User: How can a binder cover exposed leucines and prolines while accommodating the charged and polar side chains among them? That is the problem at this helix-and-loop site on a bacterial ribonuclease.

Target: MPAHRRAERSGRKAALSSLPPEAQRTLLLIKQGGPFPYPRKDGSTFGNYEKRLPYQPRGHYREYTVPTPGSRDRGARRIIAGSPPETSGEYYYTDNHYRSFRRIRE

Starting nanobody: DVQLVESGGGLVQAGGSLRLSCAASGFTFSNYVMYWGRQAPGKGREWVSGISASGNTIAYASSVKGRFTISRDNAKNTLYLQMNNLKPEDTALYYCARLDYQNPGLLYWGQGTQVTVSS

Reply: It has to match nonpolar surfaces without leaving buried polar groups unpaired. All structures and outcomes here are model predictions, so experiments might show different effects on binding.

User: Calling the best design so far the parent, what does mutating the binder's threonine 57 to leucine do?

Reply: It ranks higher and becomes the parent. In CDR2, threonine touches target Leu28 and Lys31, whereas leucine lies against Lys31 and Gln32, perhaps suiting their carbon stems. Binder Trp47 gains a hydrogen bond to target Gln24 and contact with Arg25, while binder Ser52 loses its packing against Gln32.

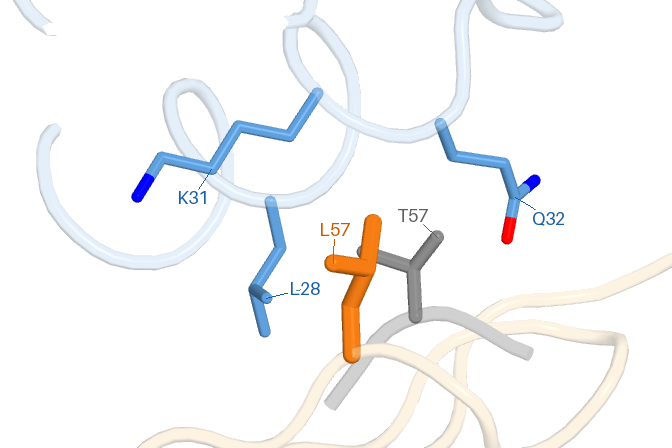
Threonine 57 to leucine, old side chain gray and new orange, with target Leu28, Lys31 and Gln32 in blue. Each close-up shows one of several predicted models, with close polar atoms joined by dashes; only those that persist from model to model count as bonds in the text.

User: What about proline 104 to glutamine, in CDR3?

Reply: That ranks far lower. Proline rests against target Pro37, Tyr38 and Pro67, and glutamine keeps only Tyr38. The rigid ring probably both fills this nook and steadies the loop.

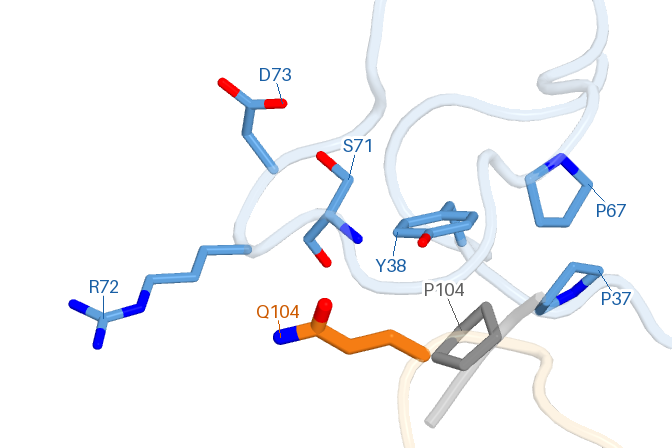
Proline 104 to glutamine, with target Pro37, Tyr38 and Pro67.

User: And valine 33 to alanine, in CDR1?

Reply: The variant ranks much lower. Valine covers target Leu28 and Leu29, while alanine only grazes Leu29 and Gln32. It seems too short for this hydrophobic patch.

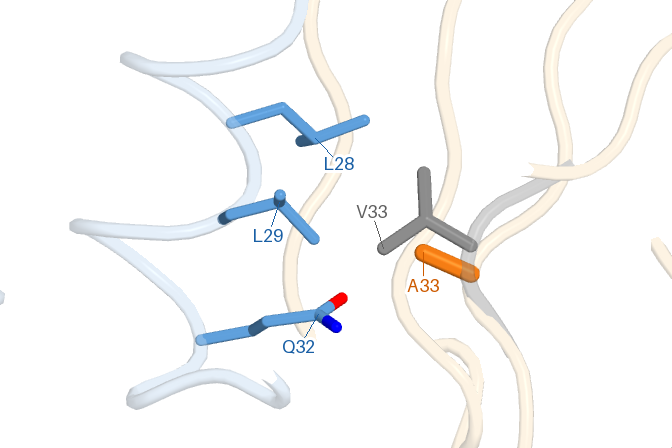
Valine 33 to alanine, beside target Leu28, Leu29 and Gln32.

User: How does leucine 57 to aspartate fare with tyrosine 101 to leucine?

Reply: Far lower than the parent. There, Leu57 meets target Lys31 and Gln32, and CDR3's Tyr101 lies across target Pro35, Phe36 and Pro37, hydrogen bonding to the Pro35 backbone. The variant cannot be placed reliably, and neither mutation can be blamed alone.

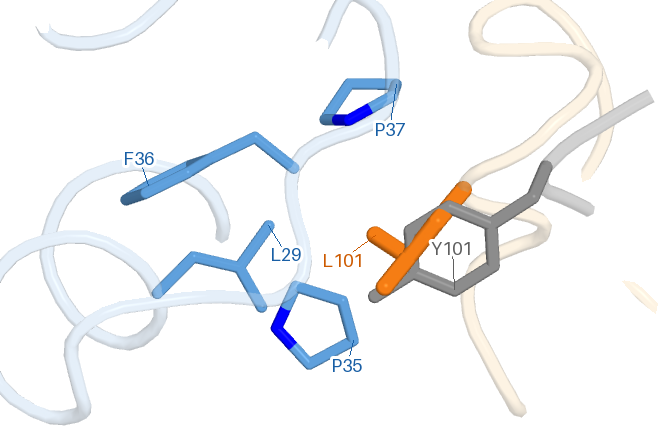
Tyrosine 101 to leucine, overlaid on the parent's pose, with target Pro35, Phe36 and Pro37.

User: Asparagine 31 to serine with alanine 53 to tyrosine?

Reply: Together they rank far lower. In the parent, CDR1's Asn31 skims target Gln32 and Pro35, and CDR2's Ala53 has a backbone hydrogen bond to Gln32. Tyrosine might crowd that approach, but the new pose is too uncertain to tell.

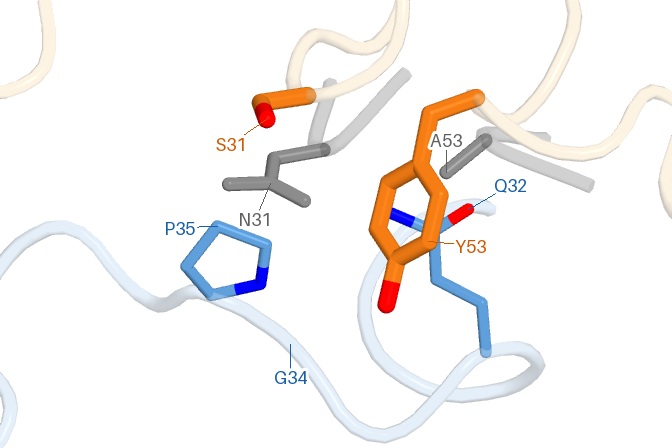
Alanine 53 to tyrosine and asparagine 31 to serine, near target Gln32 and Pro35.

User: What happens with alanine 53 to asparagine?

Reply: It ranks higher and is carried forward. Asparagine retains the backbone hydrogen bond to target Gln32 and adds another hydrogen bond and packing there. Amides both donate and accept hydrogen bonds, and this pairing apparently outweighs a lost contact between binder Leu99 and target Pro37.

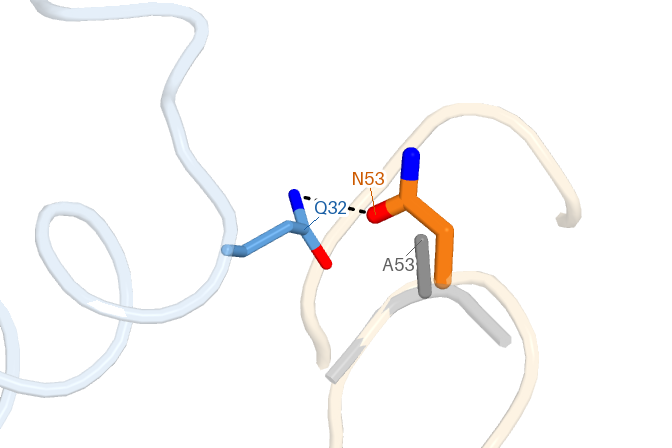
Alanine 53 to asparagine, beside target Gln32.

User: Isoleucine 51 to tryptophan with leucine 107 to glutamine?

Reply: This trial ranks much lower. Beforehand, CDR2's Ile51 hardly reaches target Leu28, and CDR3's Leu107 leans on target Arg25. No dependable pose emerges afterward. Tryptophan may disturb the nanobody's fold, or glutamine may suit arginine's carbon stem poorly.

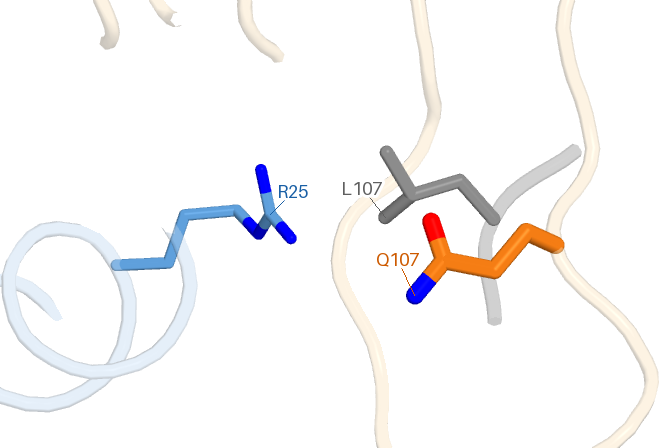
Leucine 107 to glutamine, overlaid on the parent's pose, with target Arg25.

User: And glycine 105 to phenylalanine?

Reply: It ranks far lower. This CDR3 glycine brushes target Glu22, Pro67, Thr68 and Pro69. The variant's placement is uncertain, but the loop may need glycine's small size or backbone freedom.

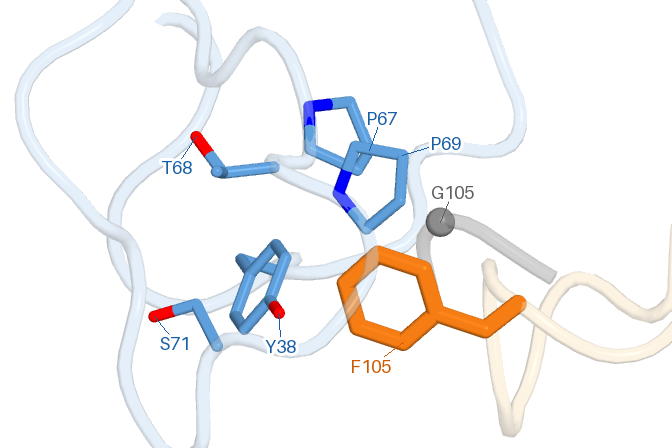
Glycine 105 to phenylalanine, near target Pro67, Thr68 and Pro69.

User: What about leucine 99 to glutamate with leucine 106 to glycine, both in CDR3?

Reply: The pair ranks higher, and both join the parent. Leu99 only grazes target Arg25 and Leu29, whereas glutamate forms a salt bridge with Arg25 and packs against Leu29. Position 106 trades faint contact with target Pro69 and Gly70 for faint contact with Arg25.

Binder Asn31 and Pro104 gain backbone hydrogen bonds to target Gln32 and Tyr38, respectively, and binder Tyr32 meets target Pro35. In exchange, target Gln32 loses Asn53's extra hydrogen bond and Leu57's packing, and target Pro67 loses Pro104. Charge pairing is a plausible cause, but glycine may also let the loop resettle, and the trial does not separate them.

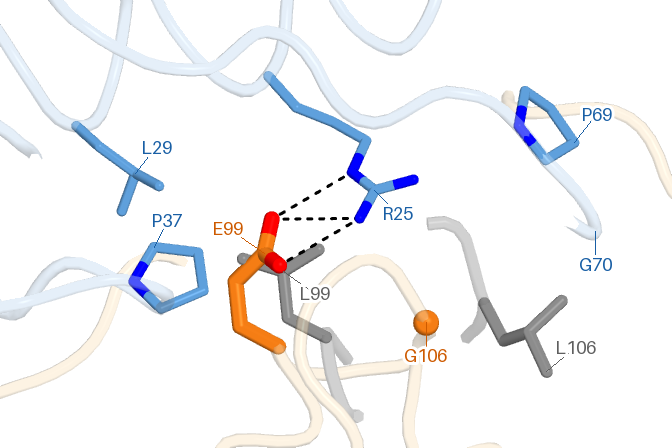
Leucine 99 to glutamate and leucine 106 to glycine, with target Arg25, Leu29 and Pro69.

User: How does tyrosine 35 to phenylalanine rank?

Reply: Far lower. Either ring at this CDR1 position touches target Arg25. However, binder Glu99 loses contact with target Leu29, and binder Pro104 and Gly105 lose backbone hydrogen bonds to target Tyr38 and Arg25. The hydroxyl may help position CDR3.

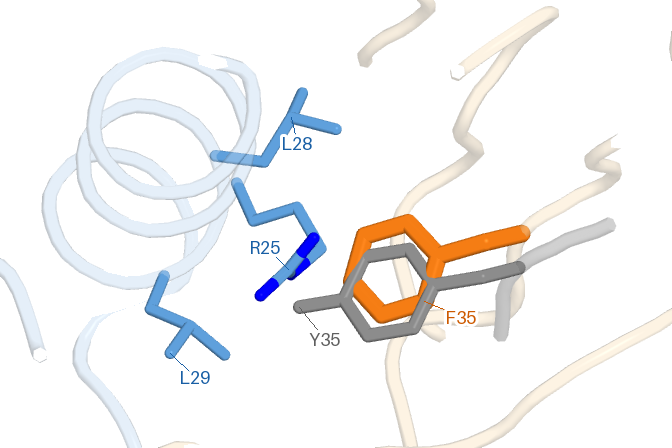
Tyrosine 35 to phenylalanine, beside target Arg25, Leu28 and Leu29.

User: Tyrosine 101 to tryptophan?

Reply: The design ranks much lower. Tryptophan still covers target Pro35, Phe36 and Pro37 but lacks the hydrogen bond to Pro35. Binder Asn31, Tyr32 and Glu99 also lose contacts, suggesting that the larger ring displaces its neighbours.

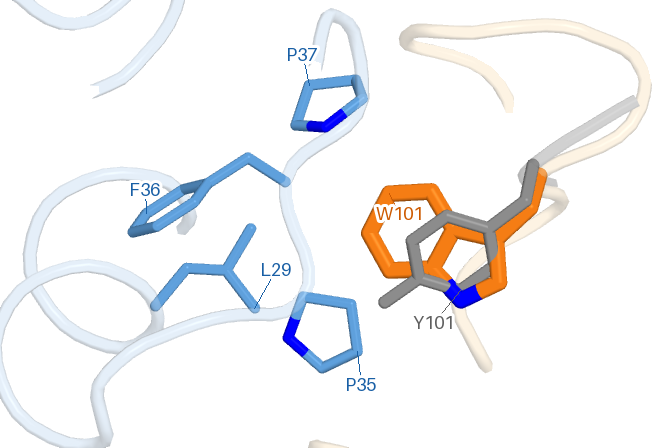
Tyrosine 101 to tryptophan, with target Pro35, Phe36 and Pro37.

User: And glutamate 99 to phenylalanine with tyrosine 101 to leucine?

Reply: These rank far lower. They remove the carboxylate that pairs with target Arg25 and the hydroxyl that bonds to target Pro35. Either loss could matter, and there is no trustworthy pose to show new contacts.

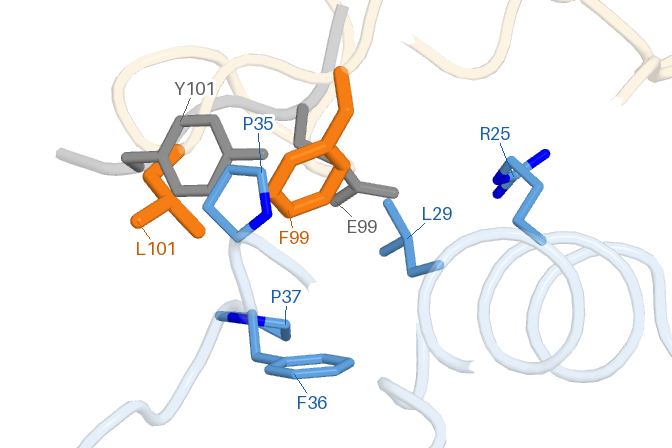
Glutamate 99 to phenylalanine and tyrosine 101 to leucine, near target Arg25 and Pro35.

User: Valine 33 to alanine with tyrosine 101 to proline?

Reply: That combination ranks far lower. Valine's packing against target Leu28, Leu29 and Gln32 fades to light contact, and proline keeps no stable hold where tyrosine covered the target loop. Binder Ser52 gains contact with target Gln32, but binder Asn31, Tyr32 and Trp47 lose contacts. The fit appears to suffer at both helix and loop.

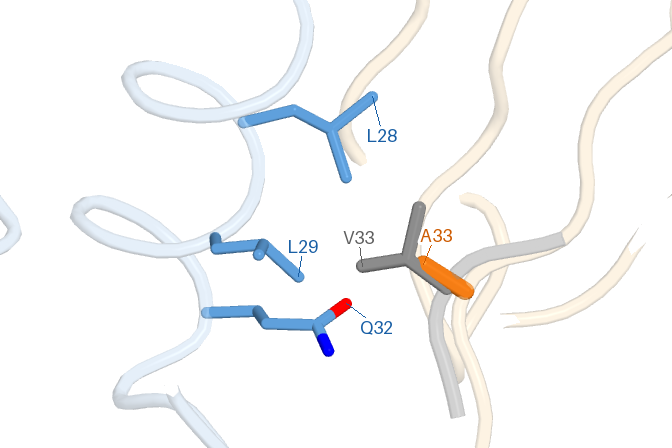
Valine 33 to alanine, with target Leu28, Leu29 and Gln32.

User: What of leucine 57 to tryptophan with glutamate 99 to tryptophan?

Reply: It ranks much lower. Bulky rings replace the leucine against target Lys31 and the glutamate paired with target Arg25. Crowding or the missing charge could explain it, though the complex is not modelled with confidence.

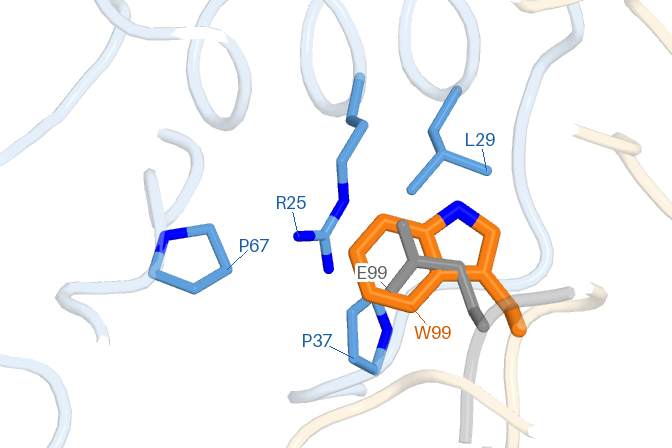
Glutamate 99 to tryptophan, overlaid on the parent's pose, with target Arg25 and Leu29.

User: And tyrosine 35 to tryptophan?

Reply: This mutation ranks far lower. Tryptophan keeps target Arg25 and adds Leu28, and binder Leu57 regains target Gln32. Yet binder Val33 loses Leu28, while binder Asn31 and Tyr32 lose their contacts with target Gln32 and Pro35. The bigger ring may push the rest of CDR1 out of place.

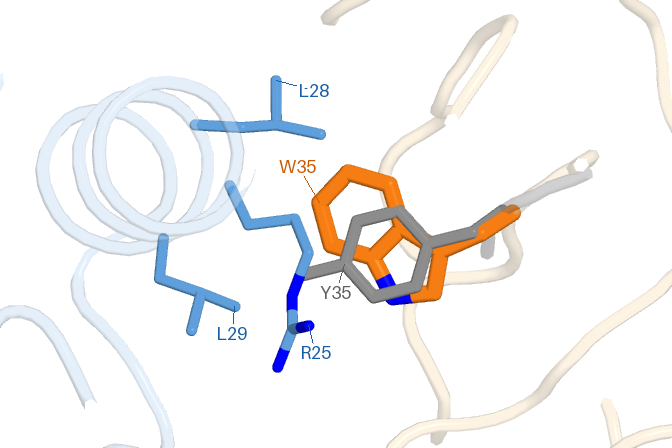
Tyrosine 35 to tryptophan, beside target Arg25, Leu28 and Leu29.

User: Tyrosine 101 to phenylalanine?

Reply: It ranks lower. Packing against target Pro35, Phe36 and Pro37 survives, but Pro35 loses both the hydrogen bond and its contact with binder Tyr32. The drop is smaller than with tryptophan, suggesting that both ring size and the hydroxyl matter.

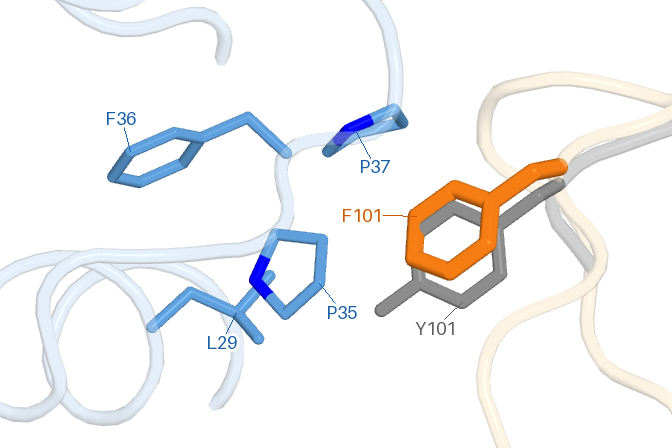
Tyrosine 101 to phenylalanine, with target Pro35, Phe36 and Pro37.

User: How about glycine 50 to leucine, in CDR2?

Reply: Leucine ranks far lower. Glycine just reaches target Leu28, possibly leaving no room for a large side chain. With the variant's pose unresolved, that remains an inference.

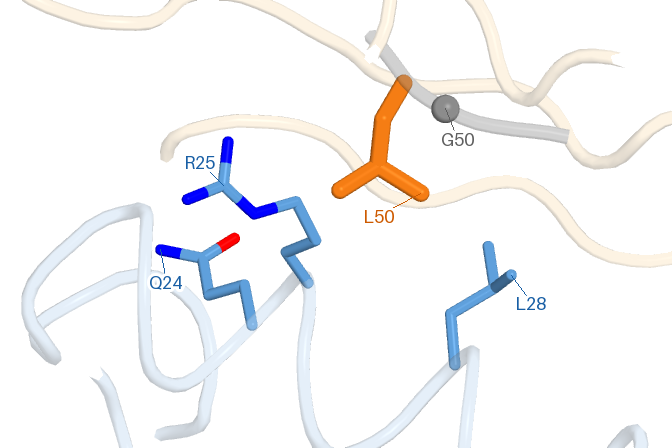
Glycine 50 to leucine, near target Gln24, Arg25 and Leu28.

User: And serine 52 to tryptophan?

Reply: That ranks much lower. This CDR2 serine lightly touches target Gln32, and the variant has no reliable placement. Crowding is possible, but the contacts do not explain the result.

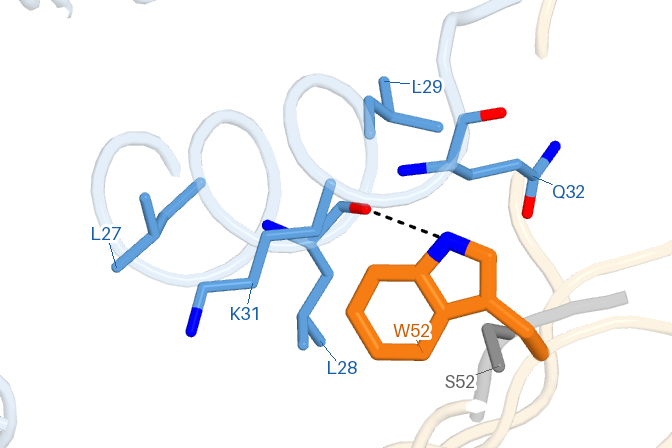
Serine 52 to tryptophan, near target Leu28, Lys31 and Gln32.

User: Which design is best overall?

Reply: The one combining threonine 57 to leucine, alanine 53 to asparagine, leucine 99 to glutamate and leucine 106 to glycine. It ranks far higher than the start, and its interface is predicted with confidence.

Final nanobody: DVQLVESGGGLVQAGGSLRLSCAASGFTFSNYVMYWGRQAPGKGREWVSGISNSGNLIAYASSVKGRFTISRDNAKNTLYLQMNNLKPEDTALYYCAREDYQNPGGLYWGQGTQVTVSS

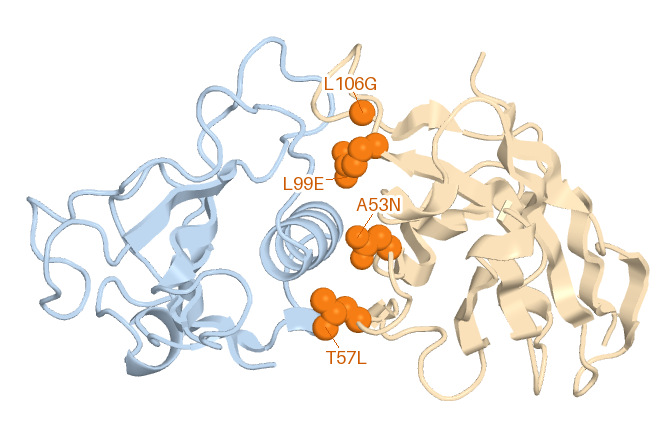
The final complex, target pale blue and binder pale orange, with side chains that differ from the start as orange spheres.

User: What does this target want from a binder?

Reply: Along the target helix, the predictions favor binder Val33 over Leu28 and Leu29, a leucine at 57 against Lys31, and a small amide at 53 beside Gln32. Around target Arg25, they favor packing from binder Tyr35, Trp47 and Leu107, plus a negative charge from Glu99, introduced together with Gly106. On the target loop, they favor binder Tyr101, whose ring and hydroxyl both engage Pro35, and a rigid Pro104 against Pro37 and Tyr38.

They disfavor shrinking the binder's Val33, replacing Pro104, and either enlarging Tyr35 or Tyr101 or removing their hydroxyls. They also favor keeping binder positions 50, 52 and 105 small, since a residue that makes little contact does not necessarily have room to grow.